# Designing a nanobody against a Bacillales glycosyl transferase

The site on this Bacillales glycosyl transferase posed a problem of mixed chemistry. It consisted mostly of loops, where acidic, basic and hydrophobic side chains lay close together, so a residue that suited one neighbor could easily conflict with the next.

Target sequence: MKILLNYADINFRKQQKLNSKTGLNVGGFDKVIEFNPELLGDEFYKEHGSFVANNKKGAGYWIWKPYLILKTLLEYSNEGDYIFYCDSGAMFINSVEYLIEALEKSNQEILLTEIPLLEYQWTKKECFIELGCEGDEYKNTNQIQGGFILIKNSRNTIRFFENFMNVCSNYKLISDVMDENINKDLLSHRHDQSLLSLLAKREKLEVFRDISQYGIRPWQYIKPDRDYCIRKYPNSTYPQIVNLFRRDNWRKVLVKEKIKDLIGARLRY

Starting nanobody (VHH): EVQLVESGGGLVQTGDSLRLSCAASGSLSNVDWVAWFRQAPGKQRELVARVFSGGTTQYADFAKVRFTISRDTAKQTVYLQMSSLRPEDTAVYYCAVRDGEDLYWGQGTQVTVSS

Backbone model:
């Protein structure tokens, strides 16, 4: 079974509905679980409610994301099922079956994608230290994103996401509270994404090409204020799966990307 | 769509105090930090002070005794209180806001400290 998982508060419910509709109609999912703040449930708020109430950013710095993923693995799916967490600001334009094929070929059970931005500028020092991830293989490599996560339900993936939940429950790590001696080159901390990225690197997971238009045209990440590394992904043979519109008008973004495809404005390598 | 407007710059004398203000307009959803940078003639733009969304402040060495960054989140305003000003503090002072991967800059306000 293929299960789409998304989350939205009241401000993002329109985006969530489009994500869910296109997930069923185009994405090839068998069902969608639409989460919201009310559906996190009493157990979540008993443990994390004070943190969420005191930290409006990301509704507790996105701590709900590892919780929802683990809850879905434990309570709403069975071993061998595929769970796909997707940010609600994306719409499906191709089937998840392409990603499942790539995952099965890789001999992994978790498909994660990277952005061409270097971890050392986007993850605070405390995370590198606490996770034992201070080497160049963590800092001078691309950050792995938390917006698109494909998981095959297994004992091993449940264990990985239990660890992800535990690490995110360390509020020192997930939040924007910084120790003195902030790392000099930090541009911004990325919270749950920063923690997922380090855990995936520590597990030495093979990472894949971004499934959005940004995987096709990664030069959109090139800006003067940051370092970047554009890589080739020979095992990521799938087409663009989602069109990422975030807070923009999805129709305008879709038209722009179709025009870019027609004029051959893809690929910079 | 997001605009930052600095105010409070001007010509002052050595030893004076000055308060810079930066007002944000437009839609900011997940601000990571707000900051003041400065650029003296012929020099690179440098961080003066920054406050992260979690409340932690960061100061350049030259600023940590004499300058104080603060914010009023209700007014979407950030302040830089500068005390005991010196001629080497003469620069254009820029407000900056990081909202995720987006970085917004103000137009800058001139601070000139005469001896």
């Amino acid at each position: 079974m293929k299960i789409l998982l998304n989350y939205a508060d009241i401000n993002f419910r329109k985006q969530q509905k489009l994500n869910s509709k296109t997930g069923l109609n185009v994405g090839g999912f068998d069902k969608v679980i639409e989460f919201n703040p009310e559906l996190l449930g009493d157990e979540f708020y008993k443990e994390h409610g004070s943190f969420v109430a005191n930290n409006k950013k990301g509704a507790g710095y996105w701590i709900w994301k590892p919780y929802l993923i683990l809850k879905t693995l434990l309570e709403y799916s069975n071993e061998g099922d595929y769970i796909f967490y997707c940010d609600s600001g994306a719409m499906f334009i191709n089937s998840v079956e392409y990603l499942i094929e790539a995952l099965e070929k890789s001999n992994q059970e978790i498909l994660l994608t990277e952005i061409p931005l270097l971890e050392y500028q986007w993850t605070k020092k405390e995370c590198f230290i606490e996770l034992g991830c201070e080497g160049d293989e963590y800092k001078n490599t691309n950050q792995i994103q938390g917006g698109f996560i494909l998981i095959k339900n297994s004992r091993n993936t449940i264990r990985f996401f239990e660890n992800f939940m535990n690490v995110c429950s360390n509020y020192k790590l997930i939040s924007d509270v910084m120790d003195e001696n902030i790392n000099k080159d930090l541009l911004s901390h990325r919270h749950d994404q920063s923690l997922l990225s380090l855990l995936a690197k520590r597990e030495k997971l093979e990472v894949f090409r971004d499934i959005s238009q940004y995987g096709i045209r990664p030069w959109q990440y090139i800006k003067p204020d940051r370092d970047y590394c554009i890589r080739k992904y020979p095992n990521s043979t799938y087409p663009q799966i989602v069109n990422l519109f975030r807070r923009d008008n999805w129709r305008k973004v879709l038209v722009k990307e179709k025009i870019k495809d027609l004029i051959g404005a893809r690929l910079r390598y | 769509e997001v605009q930052l407007v600095e105010s409070g710059g001007g010509l002052v004398q050595t030893g004076d105090s000055l308060r810079l203000s930066c007002a944000a307009s437009g839609s900011l959803s997940n601000v990571d930090w707000v900051a003041w940078f400065r650029q003296a003639p012929g020099k690179q733009r440098e961080l003066v002070a920054r406050v992260f969304s979690g409340g932690t402040t960061q100061y350049a060495d030259f600023a940590k005794v004499r300058f104080t960054i603060s914010r009023d989140t209700a007014k979407q305003t950030v302040y830089l209180q500068m005390s005991s000003l010196r001629p080497e503090d003469t620069a254009v002072y820029y407000c900056a806001v990081r909202d995720g991967e987006d970085l917004y800059w103000g137009q800058g306000t001139q601070v000139t400290v005469s001896s």

All structures and outcomes here were predicted computationally, and none was tested in the lab. Residues are numbered sequentially along each chain, not by an antibody scheme. A script chose the mutations, always in the nanobody, and each design was built on and compared with the best so far, the incumbent.

## CDR2 and its flanking loops

The first design, T56->V in CDR2, sharply reduced predicted binding. T56 had rested against target M178 and hydrogen-bonded to its backbone. Valine has nearly the same shape but no hydroxyl, which probably mattered, although the model found no reliable placement to inspect. The starting nanobody remained the incumbent.

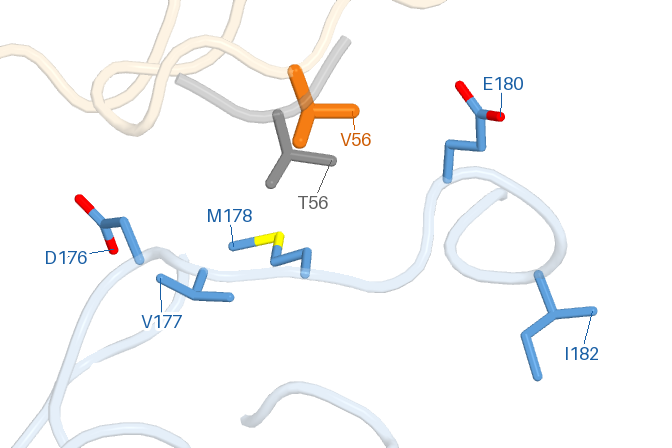
T56->V near target M178 and I182, with the old side chain gray, the new one orange and target residues blue. Only one of the repeated predictions is pictured each time, with dashes for its possible hydrogen bonds; the text goes by what most predictions agree on, which may be fewer bonds.

Pairing N30->D in CDR1 with E101->L in CDR3 improved predicted binding. N30 had lain against target K57 and W62, whereas D30 made a backbone hydrogen bond to K57, replacing one from nanobody V31. L101 kept the glutamate's backbone bond to target R226 and added contact with W122 and Y221, aromatic partners well suited to leucine. Both mutations were carried forward, though this design could not apportion the credit.

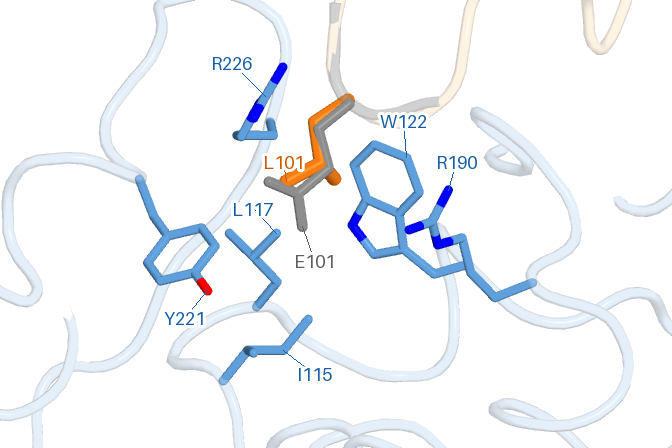
E101->L among target W122, Y221 and R226.

On the new incumbent, T56->V made predicted affinity fall steeply again. This time valine could be seen touching target M178 without the hydrogen bond, suggesting that nonpolar contact alone was not enough. Threonine stayed.

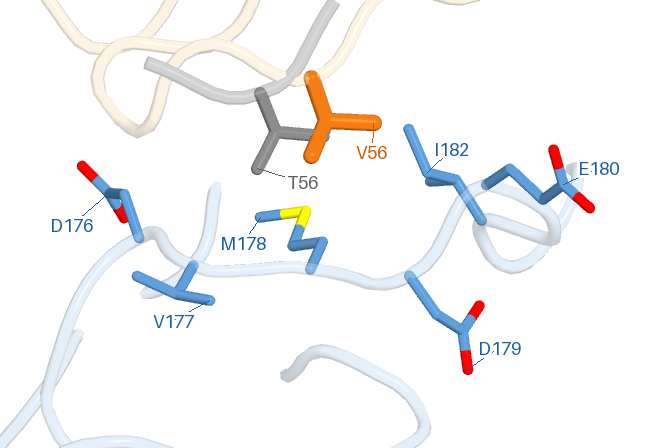
T56->V beside the target loop from D176 to I182.

With G54->A in CDR2, predicted affinity rose. Alanine retained glycine's backbone bond to target Y61 and also met D176 and V177, so its methyl probably filled unused space. Elsewhere, nanobody L47 gained contact with target I182 as F52 lost it, and Q58 reached target E180 and the D179 backbone. A54 joined the incumbent.

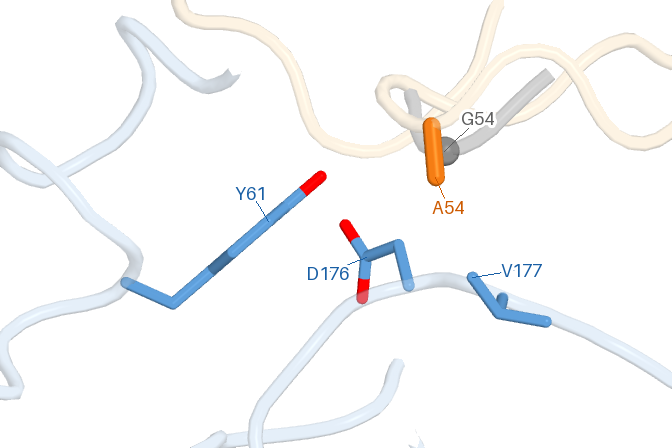
G54->A next to target Y61, D176 and V177.

Next came L101->E in CDR3, and predicted binding was greatly reduced. Glutamate held the backbone bond to target R226 and touched L117 and Y221, but no longer W122, while several CDR2 contacts rearranged. This isolated reversal supported keeping leucine, likely because a carboxylate was poorly suited to such hydrophobic surroundings.

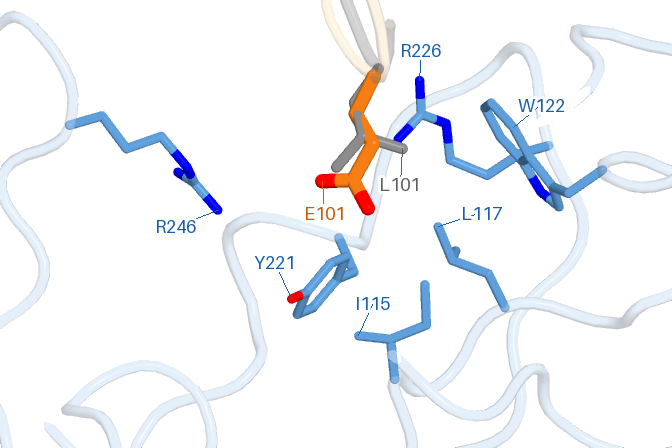
L101->E near target L117, W122, Y221 and R226.

Back in CDR2, T56->I caused a large fall in predicted affinity. Isoleucine only grazed target M178, D179 and I182, and both threonine's bond to the M178 backbone and nanobody A54's bond to target Y61 disappeared. As with valine, the missing hydroxyl was the likeliest cause, and the mutation was dropped.

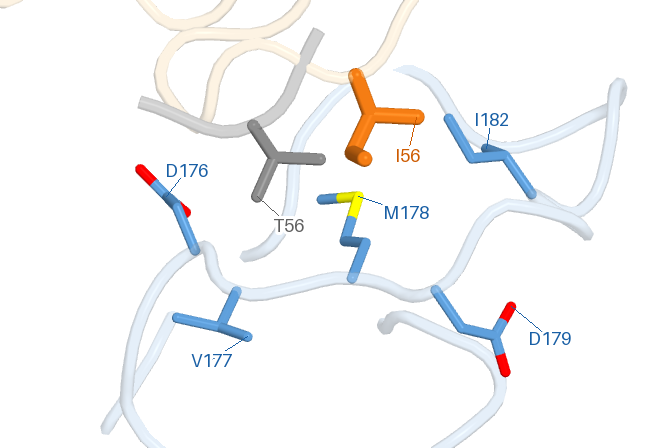
T56->I alongside target M178, D179 and I182.

## CDR3, CDR1 and the target's basic residues

G100->A in CDR3 left predicted binding essentially unchanged. Glycine had skimmed target W122 and S188, and alanine added only a marginal approach to R190. The methyl apparently fitted without contributing much, so the incumbent kept glycine.

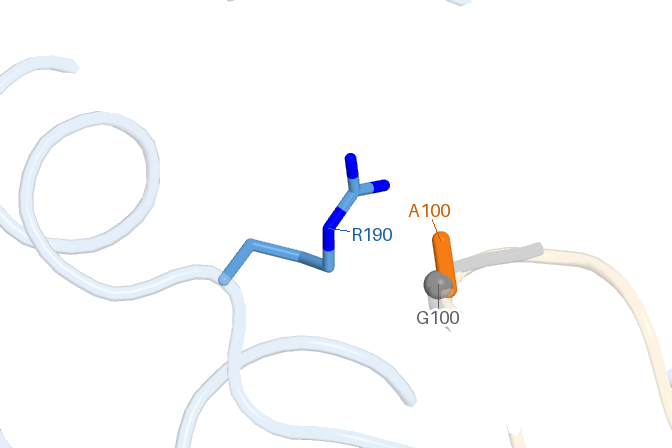
G100->A beside target R190.

Predicted binding was heavily reduced by D32->V in CDR1 together with Q58->M in CDR2, and the design was discarded with no dependable pose. D32 had formed a salt bridge with target K57 and a hydrogen bond to S188, despite sitting near the like-charged D176. Q58 had bonded to the backbone of target D179 and N181. The nonpolar replacements could not reproduce that side-chain chemistry, but either might have caused the loss.

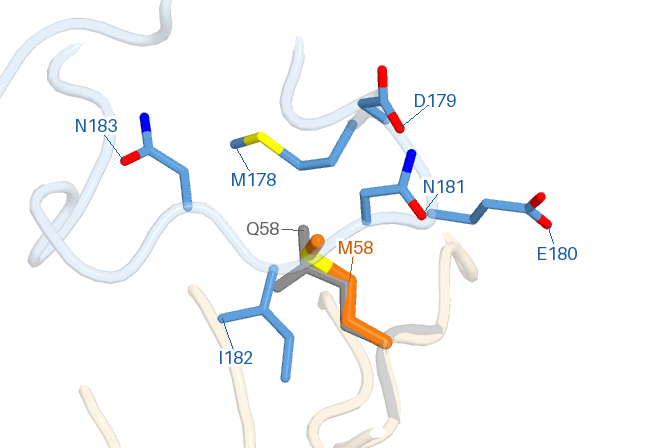
Q58->M overlaid on the incumbent's pose, near target D179, N181 and I182.

When D30->N restored the original CDR1 residue, predicted affinity fell. Asparagine touched target K57 but lost the backbone hydrogen bond, and nanobody S53 and A54 lost their bonds to target Y61. Aspartate was retained, its charge perhaps helping to position the loop near the lysine, although it made no salt bridge itself.

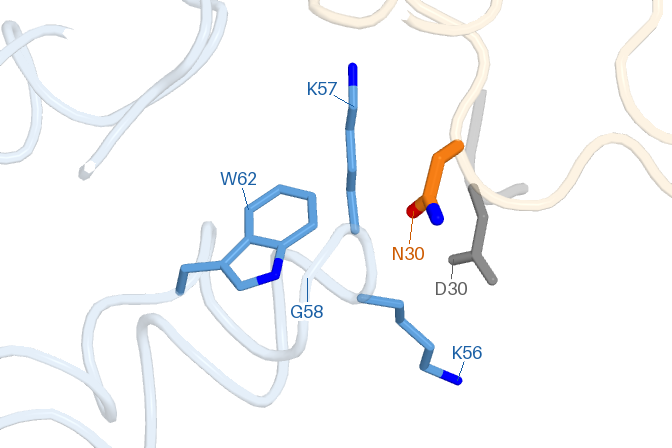
D30->N near target K57 and W62.

## CDR2 along the target's D176 to L187 stretch

Combining F52->Y and A54->D reduced predicted binding drastically and yielded no trustworthy complex. F52 had contacted target M178, and A54 had sat against D176 and V177. An aspartate beside D176 could have been repelled, or the tyrosine hydroxyl could have been awkward to bury. The two effects were not separable, and neither mutation was kept.

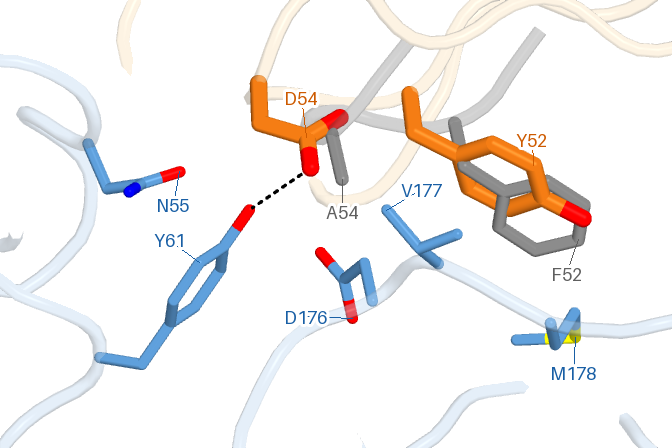
A54->D and F52->Y with target Y61, D176, V177 and M178.

A54->K, on its own, improved predicted binding. Lysine preserved the contact with target D176 and V177 and hydrogen-bonded to N55, in place of alanine's backbone bond to Y61. Its positive charge plausibly suited the acidic neighbor, though no salt bridge appeared. The pose also shifted: nanobody R50 bonded to the backbone of target K184 and L186, while S53 lost its bonds to target Y61 and D176. The gain may therefore have reflected the overall fit, and this design became the incumbent.

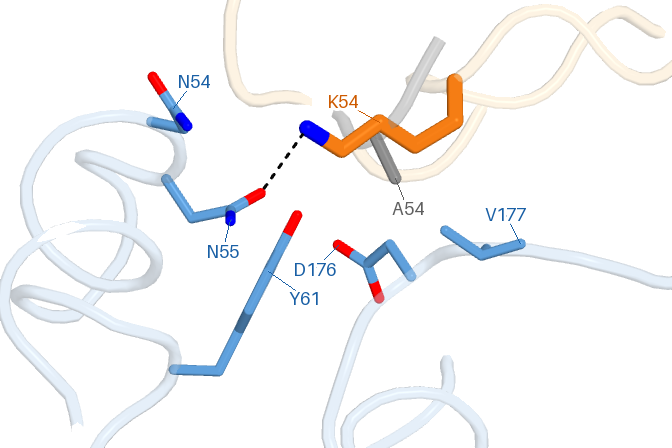
A54->K among target N55, Y61, D176 and V177.

The pair W33->E in CDR1 and Q58->Y in CDR2 sent predicted affinity far down. W33 had hydrogen-bonded to the backbone of target L187, and Q58, by then, to that of I182. Glutamate lacks the indole's donor, and tyrosine is bulkier and stiffer than glutamine. With no credible pose, these explanations stayed tentative, and the incumbent stood.

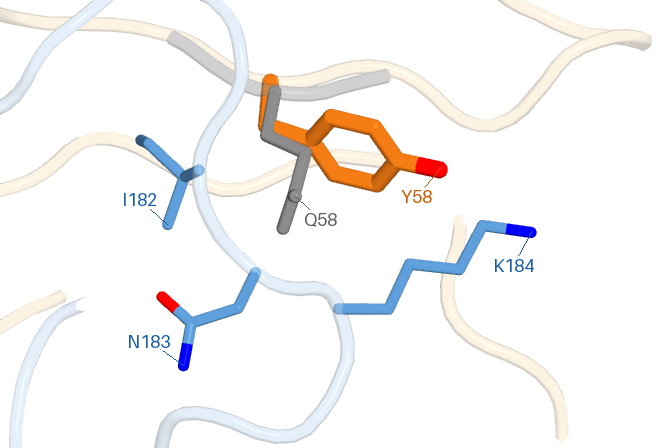
Q58->Y superimposed on the incumbent's pose, by target I182, N183 and K184.

R50->H with S53->R also greatly reduced predicted binding, leaving the placement uncertain. Histidine was probably too short to reproduce R50's bonds to the backbone of target K184 and L186. S53 had only brushed target D176, but arginine there might have crowded the interface. Both were set aside without showing which was responsible.

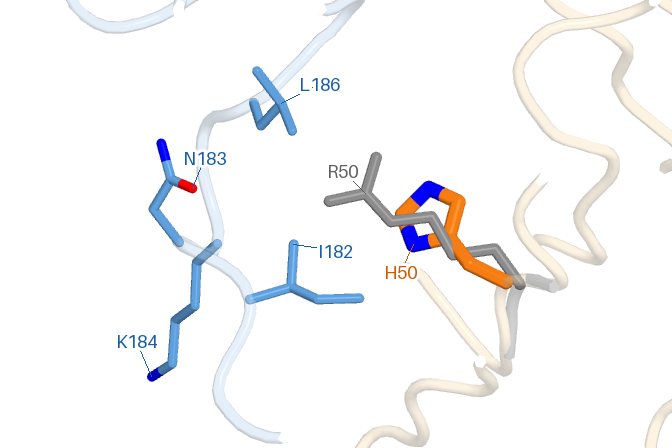
R50->H laid over the incumbent's pose, near target K184 and L186.

## CDR3 between the target's W122 and D225

Predicted binding was about the same after S53->A in CDR2 and G100->F in CDR3. Alanine, like serine, scarcely met target D176. Phenylalanine made fuller contact with target W122 and R190 than glycine had, and nanobody D32 was no longer close to target D176. The contacts did not explain why these changes brought no benefit, and neither mutation was adopted.

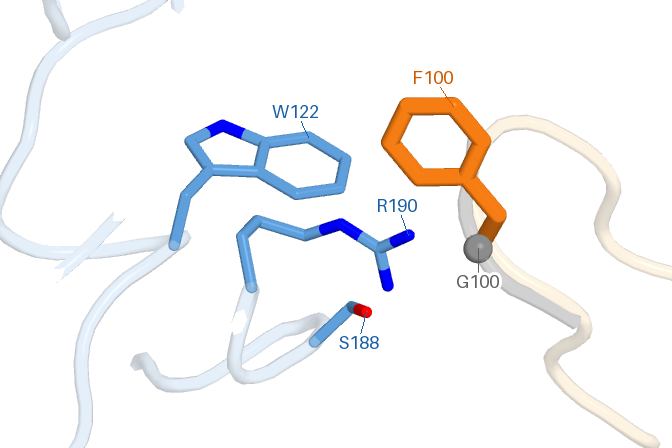
G100->F facing target W122, S188 and R190.

With R98->N in CDR3, predicted affinity fell sharply. Arginine had lain against target L187 and formed a salt bridge with D225, despite the nearby positive R226. Asparagine bonded to the L187 backbone instead, and nanobody G100 gained a backbone bond to target R190. However, the salt bridge vanished, as did nanobody L101's contact with target W122 and D30's bond to target K57. Arginine's reach and charge seemed to support the wider interface, so it stayed.

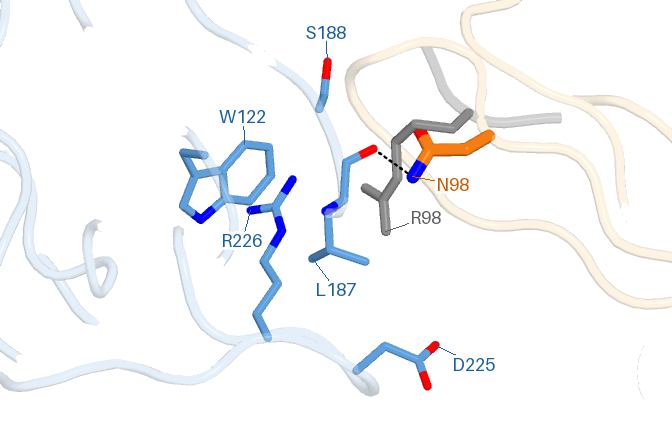
R98->N near target L187, D225 and R226.

## The whole interface

The best design carried N30->D, G54->K and E101->L. Its predicted binding was greatly improved over the start, and its interface was modelled with confidence.

Final nanobody: EVQLVESGGGLVQTGDSLRLSCAASGSLSDVDWVAWFRQAPGKQRELVARVFSKGTTQYADFAKVRFTISRDTAKQTVYLQMSSLRPEDTAVYYCAVRDGLDLYWGQGTQVTVSS

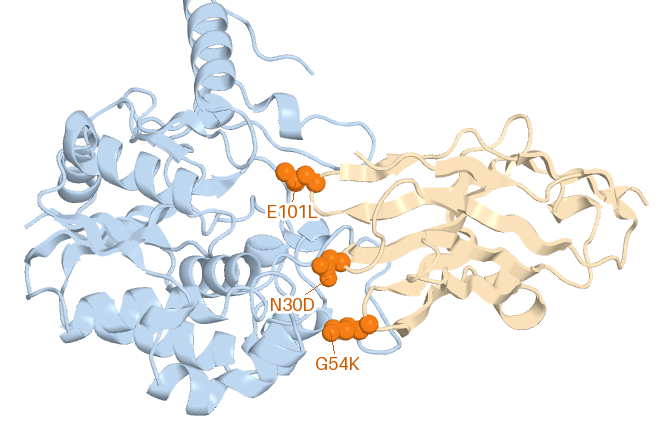
The final complex, with the target pale blue, the nanobody pale orange and side chains differing from the start as orange spheres.

The predictions favored a nanobody that matched each patch separately. Single mutations gave the clearest evidence: hydroxyl-bearing T56 at the target's M178 backbone, hydrophobic L101 against W122 and Y221, long, basic R98 opposite D225, and acidic D30 near K57. Beside target D176 and V177, position 54 did better with alanine than glycine, and better still with lysine.

Paired mutations gave weaker support for keeping the nanobody's acidic D32 at target K57, aromatic F52 against M178, and hydrogen-bonding W33, R50 and Q58 along the backbone from I182 to L187. The changes tried at positions 53 and 100 offered no gain without cost only in combination with other mutations or not at all: S53->A and larger residues at 100 were neutral, while S53->R appeared only in a much weaker pair. The predictions argued against a purely nonpolar residue at 56, glutamate at 101, a short neutral residue at 98 and, less certainly, an acid at 54.